# Mutations in a minibinder against a DUF6503 family protein

The target was a DUF6503 family protein from Bacteroidota, or possibly one domain of it.

Target sequence: MMQKLLDPGLNYEYLGEASFNEREYHTIKITFNQIGDKPTDIYQIYLNKETLLVDRFLFTVADKGVMDTPLLMEIKYEEIEGKLIPSHRRYKKSSWDANVIDAPWIEVKWSDIRFNNDLTIEDLEKSQ

Starting minibinder sequence: QRSFIVRQSAAEAGLTLREANRLAAYNLEITQVVQDGGPEALRRMPRVEPDPDAPDRYRFRLGDLLVGLRLFEEDGVVVFDERVVRRPR

All structures and changes in binding were predicted by computation, not measured in the laboratory.

## Round 1: p.Phe4Val and p.Ser9Asp

The predicted annotation for p.Phe4Val with p.Ser9Asp was affinity-enhancing. In the binder's first strand, Phe4 had only grazed target Trp105, Ile106 and Glu107. In a shifted pose, Val4 packed against target Ile106 and formed a backbone hydrogen bond with Glu107, while binder position 9 stayed in light contact with target Ser111. Valine favors extended conformations and may have improved strand pairing, although it was not tested alone. Both mutations were carried forward, making this variant the parent, the design on which further mutations were made.

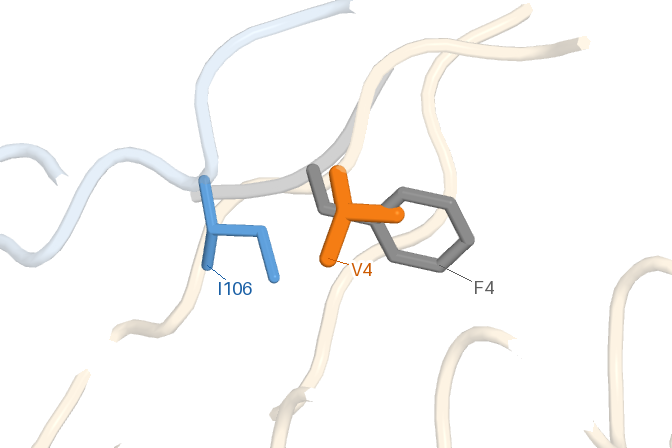
The p.Phe4Val site beside target Ile106, with the old side chain gray, the new one orange and the target residue blue. Only one of the repeated predictions is pictured each time, with dashes for its possible hydrogen bonds; the text goes by what most predictions agree on, which may be fewer bonds.

## Round 2: p.Gln8Met and p.Ala24Lys

Under p.Gln8Met and p.Ala24Lys, predicted binding was severely impaired. In the parent, binder Gln8 paired with the backbone of target Lys109, and Ala24, in the binder's first helix, lay against target Tyr91 and hydrogen-bonded to it through its backbone. The variant could not be placed reliably. Lysine may have been too large for that close approach, and methionine lacks glutamine's polar amide.

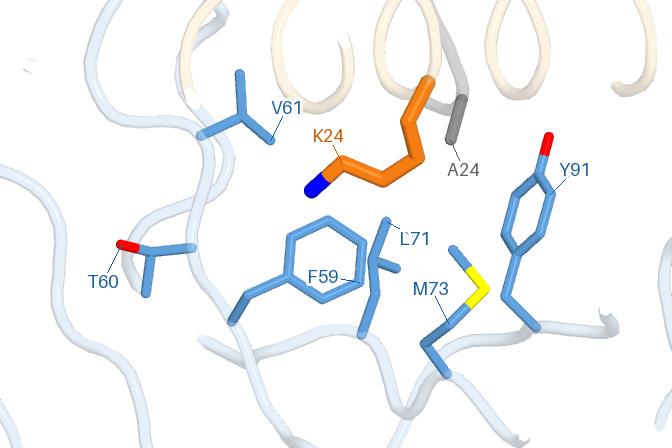
The p.Ala24Lys mutation overlaid on the parent's pose, near target Phe59, Leu71, Met73 and Tyr91.

## Round 3: p.Val6Ala, p.Ala20Tyr and p.Leu28Met

The combination of p.Val6Ala, p.Ala20Tyr and p.Leu28Met was expected to leave the binder far less able to bind. The pose was different, and binder position 6 lost its backbone pairing with target Glu107 and Lys109 and its packing on Val108. Binder Tyr20 met target Phe57, Ile75 and Arg89 instead of Phe115, while binder Met28 kept target Leu71 but lost Lys93 and Ile106. A poorer strand former and a bulkier helix face may together have displaced the binder.

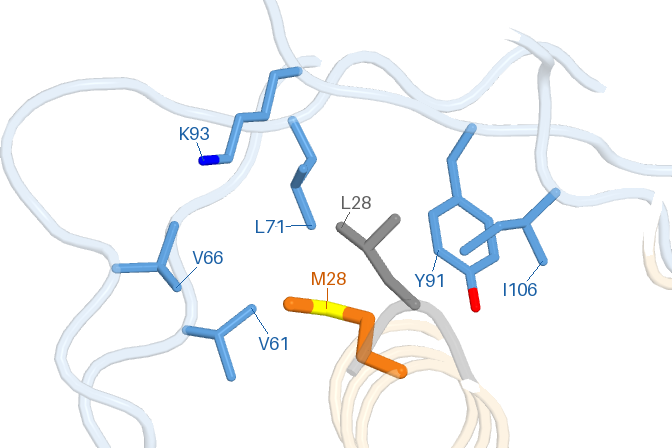
The p.Leu28Met site with target Leu71, Tyr91, Lys93 and Ile106.

## Round 4: p.Val6His, p.Asn21Val and p.Tyr26Asn

As a variant of the parent, the design with p.Val6His, p.Asn21Val and p.Tyr26Asn was predicted to be a much weaker binder. No dependable pose emerged. Valine could not reproduce the hydrogen bond from binder Asn21 to target Tyr43, and histidine put a polar ring where binder Val6 had packed on target Val108. Either might have mattered more than replacing binder Tyr26, which only brushed target Lys64.

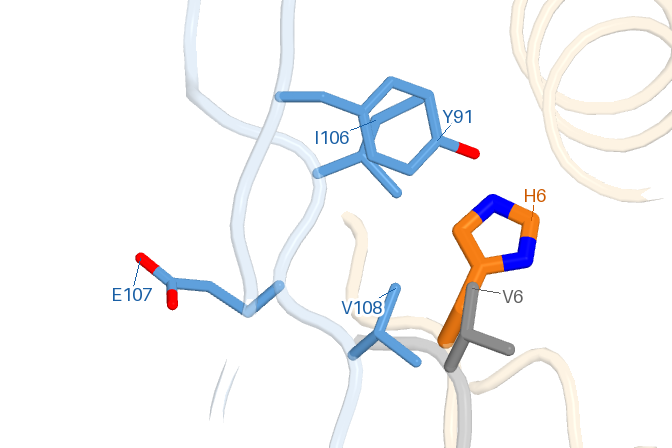
The p.Val6His mutation overlaid on the parent's pose, with target Tyr91, Ile106, Glu107 and Val108.

## Round 5: p.Gln8Asp, p.Glu12Ile and p.Gly14Asn

Modeled here were p.Gln8Asp, p.Glu12Ile and p.Gly14Asn, and they appeared to impair binding greatly. Binder Gln8 had paired with the backbone of target Lys109, whereas the binder's loop residues Glu12 and Gly14 scarcely reached target Arg114. Aspartate is a poor strand former, and losing glycine can strain a loop, but without a trustworthy complex these explanations remained conjecture.

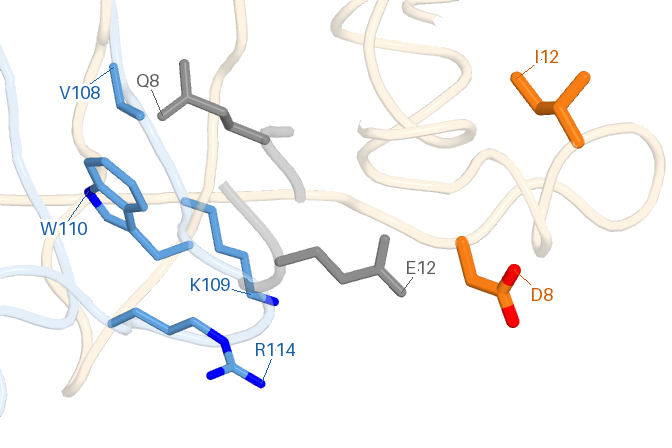
The p.Gln8Asp and p.Glu12Ile mutations overlaid on the parent's pose, with target Val108, Lys109, Trp110 and Arg114.

## Round 6: p.Glu12Tyr and p.Leu17Phe

For p.Glu12Tyr with p.Leu17Phe, the computed annotation was strongly affinity-reducing. Binder Leu17, in the first helix, had rested on target Tyr43 and Phe115; phenylalanine kept Tyr43 but exchanged Phe115 for Phe57. The pose shifted, bringing binder Ala13 and, marginally, Tyr12 against target Trp110, and parting binder Arg18 from target Ser127. The rigid ring at position 17 may have seated the helix less well.

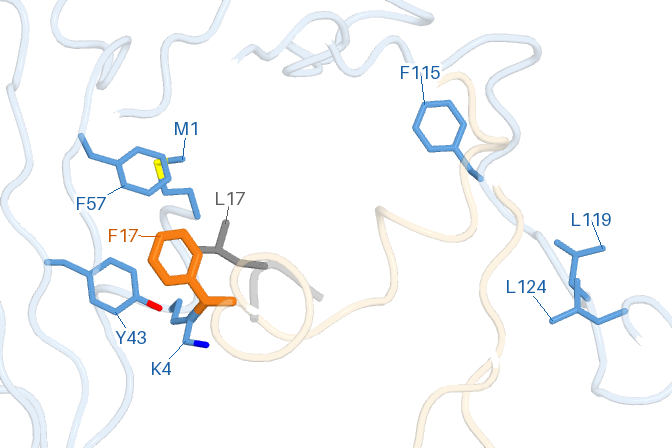
The p.Leu17Phe site among target Tyr43, Phe57, Phe115 and Leu119.

## Round 7: p.Asn27Tyr and p.Thr31Met

With p.Asn27Tyr and p.Thr31Met, modeled binding was impaired. On the binder's first helix, Tyr27 remained peripheral to target Tyr91, while Met31 packed on target Ile106, which threonine had only skimmed. The binder shifted and gained contacts with target Tyr91 and Leu124, but its Leu28 left target Lys93. The larger side chains may have bought their packing at the expense of the helix's overall fit.

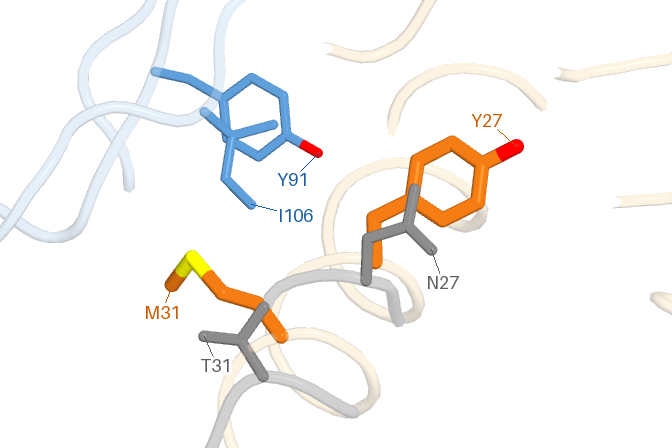
The p.Asn27Tyr and p.Thr31Met sites with target Tyr91 and Ile106.

## Round 8: p.Ala24Gly and p.Arg47Glu

Together, p.Ala24Gly and p.Arg47Glu were predicted to leave the binder much less able to engage the target. In a shifted pose, binder Gly24 kept the backbone hydrogen bond to target Tyr91 but no longer packed on it. In a binder loop, Glu47 turned a like-charge encounter with target Lys64 into a salt bridge. That apparent gain may have been outweighed by losing alanine's methyl group and its stabilization of the helix.

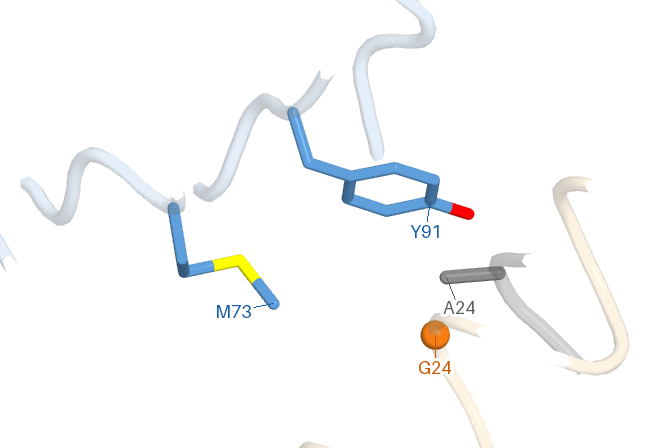
The p.Ala24Gly site beside target Met73 and Tyr91.

## Round 9: p.Thr31Ala and p.Gln32Glu

Relative to the parent, the variant with p.Thr31Ala and p.Gln32Glu was a stronger predicted binder. Binder Gln32 had made only glancing contact with target Lys93, and the similarly sized but negatively charged Glu32 formed a salt bridge with it. Binder Ala31 touched target Ile106 as lightly as threonine had. The charge pair and alanine's preference for helices could both have contributed, and both mutations passed into the new parent.

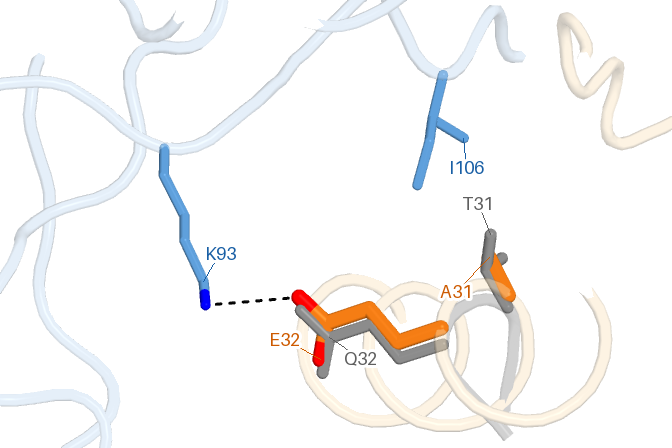
The p.Gln32Glu and p.Thr31Ala sites with target Lys93 and Ile106.

## Round 10: p.Leu15Val and p.Glu32Ser

When p.Leu15Val and p.Glu32Ser were modeled, they appeared to impair binding. Short, neutral Ser32 cost the binder its salt bridge with target Lys93. Binder loop position 15 merely traded a faint contact with target Phe115 for one with Asp118, and binder Ile5 gained packing on target Lys109. The result was consistent with a useful charge pair at position 32, without isolating it.

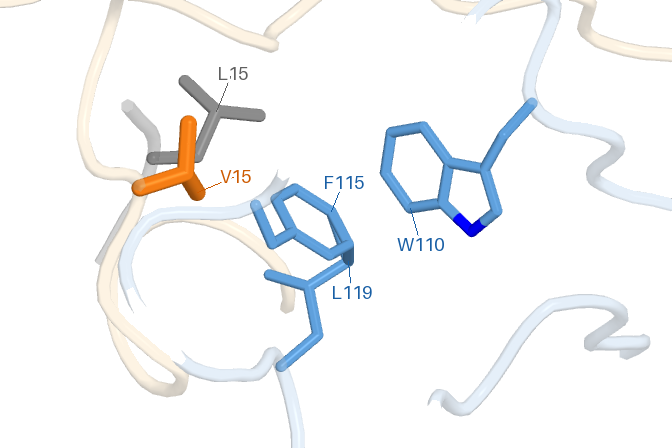
The p.Leu15Val site with target Trp110, Phe115 and Leu119.

## Round 11: p.Asn21Ser and p.Asn27Ile

The annotation predicted for p.Asn21Ser with p.Asn27Ile was affinity-reducing. Like asparagine, binder Ser21 hydrogen-bonded to target Tyr43 and packed on Phe59, and binder Ile27 remained at the fringe of target Tyr91. The shifted pose even added interactions, including a hydrogen bond from binder Gln8 to target Arg89. The contacts did not explain the decline.

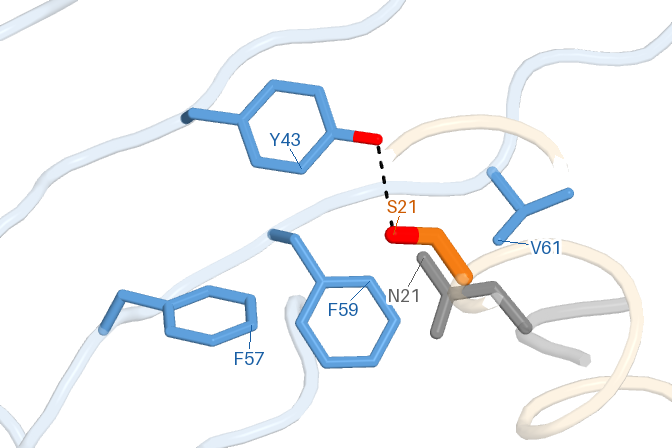
The p.Asn21Ser site among target Tyr43, Phe57, Phe59 and Val61.

## Round 12: p.Ser3Met and p.Ala31Pro

Binding under p.Ser3Met and p.Ala31Pro was predicted to be greatly impaired. Binder Ser3 and Ala31 had only tenuous contacts, with target Pro104 and Ile106 respectively, yet the variant yielded no reliable pose. Proline lacks the backbone amide hydrogen that a helix needs, so it may have distorted the segment carrying binder Leu28 and Glu32.

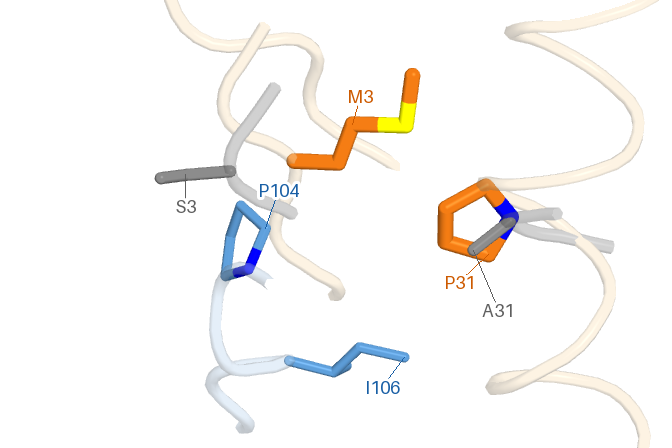
The p.Ser3Met and p.Ala31Pro mutations overlaid on the parent's pose, with target Pro104 and Ile106.

## Round 13: p.Leu17Glu, p.Arg18Glu and p.Glu32Arg

The set of p.Leu17Glu, p.Arg18Glu and p.Glu32Arg was expected to make the binder far less capable of binding. Its placement was uncertain, but the parent suggested possible reasons. Binder Glu17 put a charge where leucine had packed on target Tyr43 and Leu119, binder Glu18 brought an acid near target Asp63, and binder Arg32 replaced the salt-bridge partner of target Lys93 with a like charge.

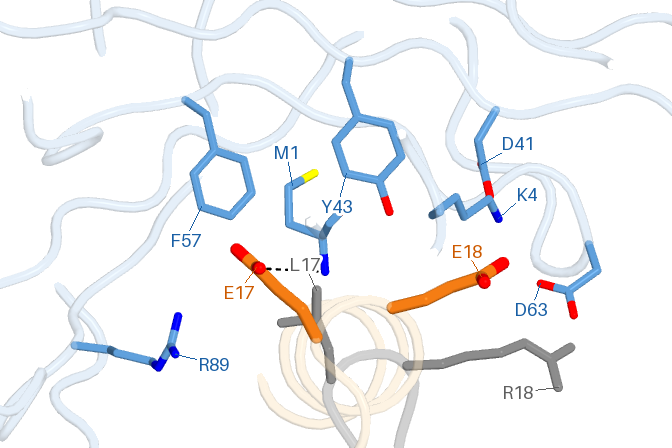
The p.Arg18Glu and p.Leu17Glu sites with target Asp41, Tyr43, Phe57 and Asp63.

## Round 14: p.Ile5Leu, p.Leu17Gln and p.Asp53Pro

Compared with the parent, the design carrying p.Ile5Leu, p.Leu17Gln and p.Asp53Pro was computed to be a stronger binder. In the binder's first strand, Ile5 had hardly reached target Glu107, whereas Leu5 packed against both Glu107 and Lys109. Binder Gln17 retained target Tyr43 but gave up Leu119, and binder loop position 53 had no persistent target contact before or after. Better strand packing was a plausible but unisolated cause. All three mutations entered the new parent.

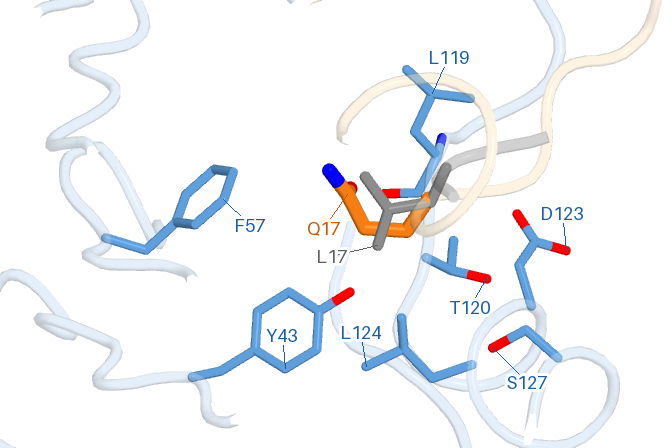
The p.Leu17Gln site with target Tyr43, Phe57, Leu119 and Leu124.

## Round 15: p.Asp9Gly and p.Leu28Val

The modeled mutations were p.Asp9Gly and p.Leu28Val, which appeared to weaken binding sharply. Binder Val28 kept leucine's packing on target Leu71, Lys93 and Ile106 and added Tyr91. However, the pose moved, and target Tyr91 hydrogen-bonded to binder Asn27 instead of the backbone of binder Ala24. Shorter, beta-branched valine may have reseated the helix, while Gly9, still at the margin of the interface, may have loosened the binder's strand.

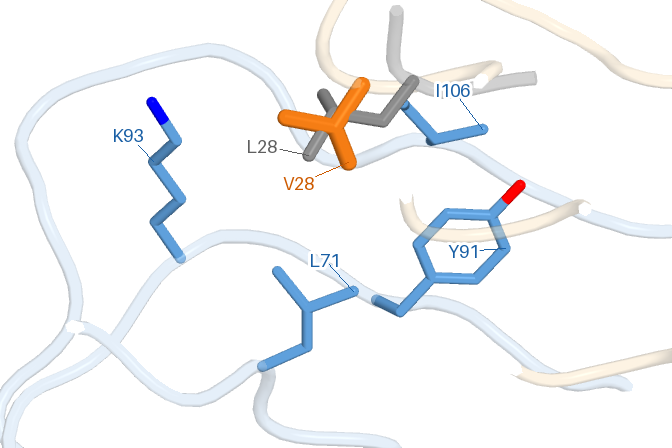
The p.Leu28Val site among target Leu71, Tyr91, Lys93 and Ile106.

## Round 16: p.Ala20Val and p.Glu29Leu

For p.Ala20Val with p.Glu29Leu, the predicted annotation was strongly affinity-reducing. No credible pose was obtained. Leucine could not maintain the salt bridge between binder Glu29 and target Lys64. Binder Ala20 had no stable target contact in this parent, but valine is bulkier and less suited to a helix, so either mutation might have been responsible.

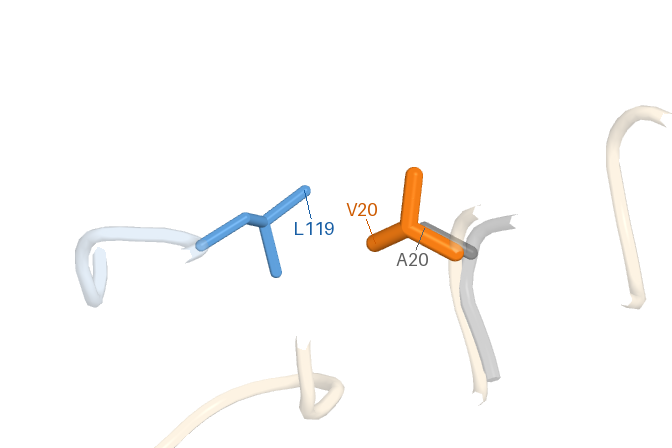
The p.Ala20Val mutation overlaid on the parent's pose, near target Leu119.

## Round 17: p.Leu5Val, p.Gln17Asp and p.Arg22Ala

Under p.Leu5Val, p.Gln17Asp and p.Arg22Ala, computed binding was impaired. Each mutation shortened a side chain, and the pose shifted. Binder Val5 only grazed target Glu107 and Lys109, and binder Asp17 lost the packing on target Tyr43. Binder Ala22 forfeited arginine's salt bridge with target Asp63 and most of its contact with Val61. Reduced reach on both strand and helix probably contributed.

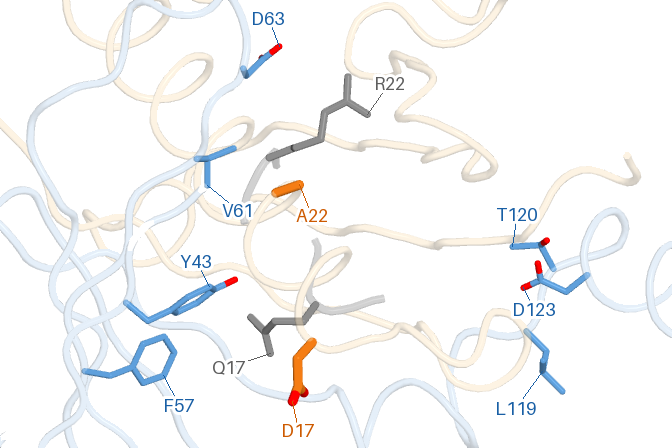
The p.Gln17Asp and p.Arg22Ala sites with target Tyr43, Phe57, Val61 and Asp63.

## Round 18: p.Arg18His and p.Tyr26Glu

The pair p.Arg18His and p.Tyr26Glu was predicted to leave the binder about as able to bind as before. Binder Arg18 had formed a salt bridge with target Asp41 and a hydrogen bond with Gln128; histidine instead bonded to the backbone of target Ser127. Binder Glu26 added a salt bridge with target Lys64, although the shifted pose also brought binder Arg47 near that lysine. Gains and losses may have canceled, and the parent was retained.

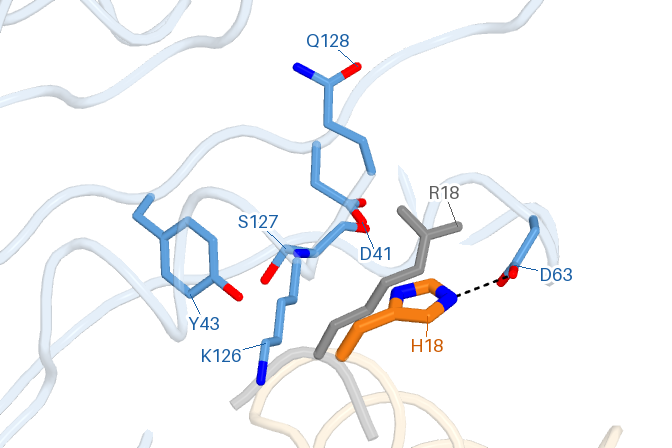
The p.Arg18His site with target Asp41, Asp63, Ser127 and Gln128.

## Round 19: p.Leu15Trp and p.Arg22Phe

As a variant of the parent, the design with p.Leu15Trp and p.Arg22Phe was a far weaker predicted binder. It could not be positioned with confidence. Phenylalanine removed the charge that paired binder Arg22 with target Asp63, and tryptophan may have been hard to accommodate in the binder loop, where Leu15 had made no lasting target contact.

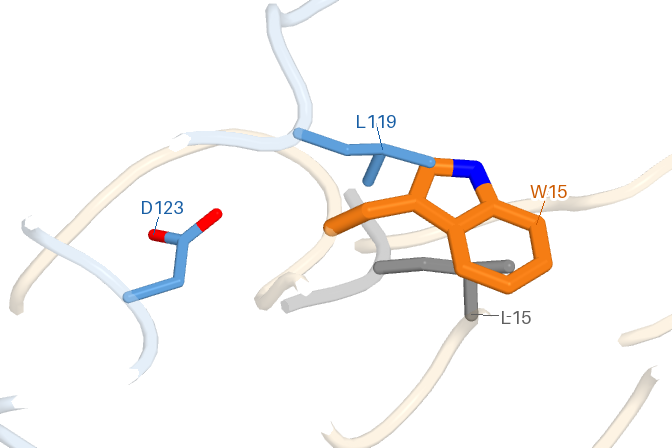
The p.Leu15Trp mutation overlaid on the parent's pose, near target Leu119 and Asp123.

## The design with p.Phe4Val, p.Ile5Leu, p.Ser9Asp, p.Leu17Gln, p.Thr31Ala, p.Gln32Glu and p.Asp53Pro

The best design was that of round 14, which also carried the mutations of rounds 1 and 9. Its predicted binding was far better than that of the starting design, and its interface was modeled with confidence.

Final sequence: QRSVLVRQDAAEAGLTQREANRLAAYNLEIAEVVQDGGPEALRRMPRVEPDPPAPDRYRFRLGDLLVGLRLFEEDGVVVFDERVVRRPR

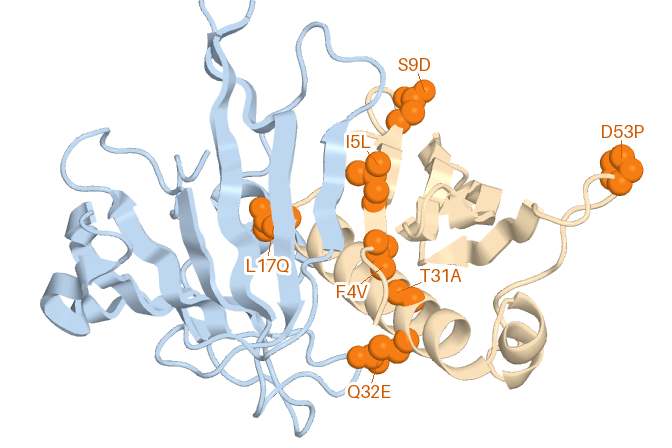
The whole final complex, with the target pale blue, the binder pale orange and the side chains that differ from the start as orange spheres.

The predictions favored a binder that paired a strand with the target's backbone and laid a helix across the neighboring aromatic and aliphatic surface. Because mutations always came in groups, preferences at single positions remained inferences. On the binder's strand, Val4, Val6 and Gln8 made backbone hydrogen bonds along target Glu107, Lys109 and Ser111. Aliphatic side chains were favored at binder positions 4 to 6, and glutamine at position 8, where it packed against and hydrogen-bonded to target Trp110.

On the binder's helix, the predictions favored uncharged, nonaromatic glutamine or leucine at position 17 against target Tyr43, and asparagine at 21 against target Tyr43 and Phe59. Small alanines at 24 and 25 fitted against target Tyr91 and Val61, leucine at 28 covered target Leu71, Lys93 and Ile106, and alanine suited positions 20 and 31. Complementary charges bordered this core: binder Arg22, Glu29 and Glu32 paired with target Asp63, Lys64 and Lys93, respectively, while the pairing of binder Arg18 with target Asp41 seemed more replaceable.

The predictions disfavored variants that removed or reversed those charges without compensation, placed an acid at binder position 17, enlarged the helix's small residues, or introduced proline, glycine or beta-branched residues along its binding face. Added contacts alone were no assurance of better predicted binding.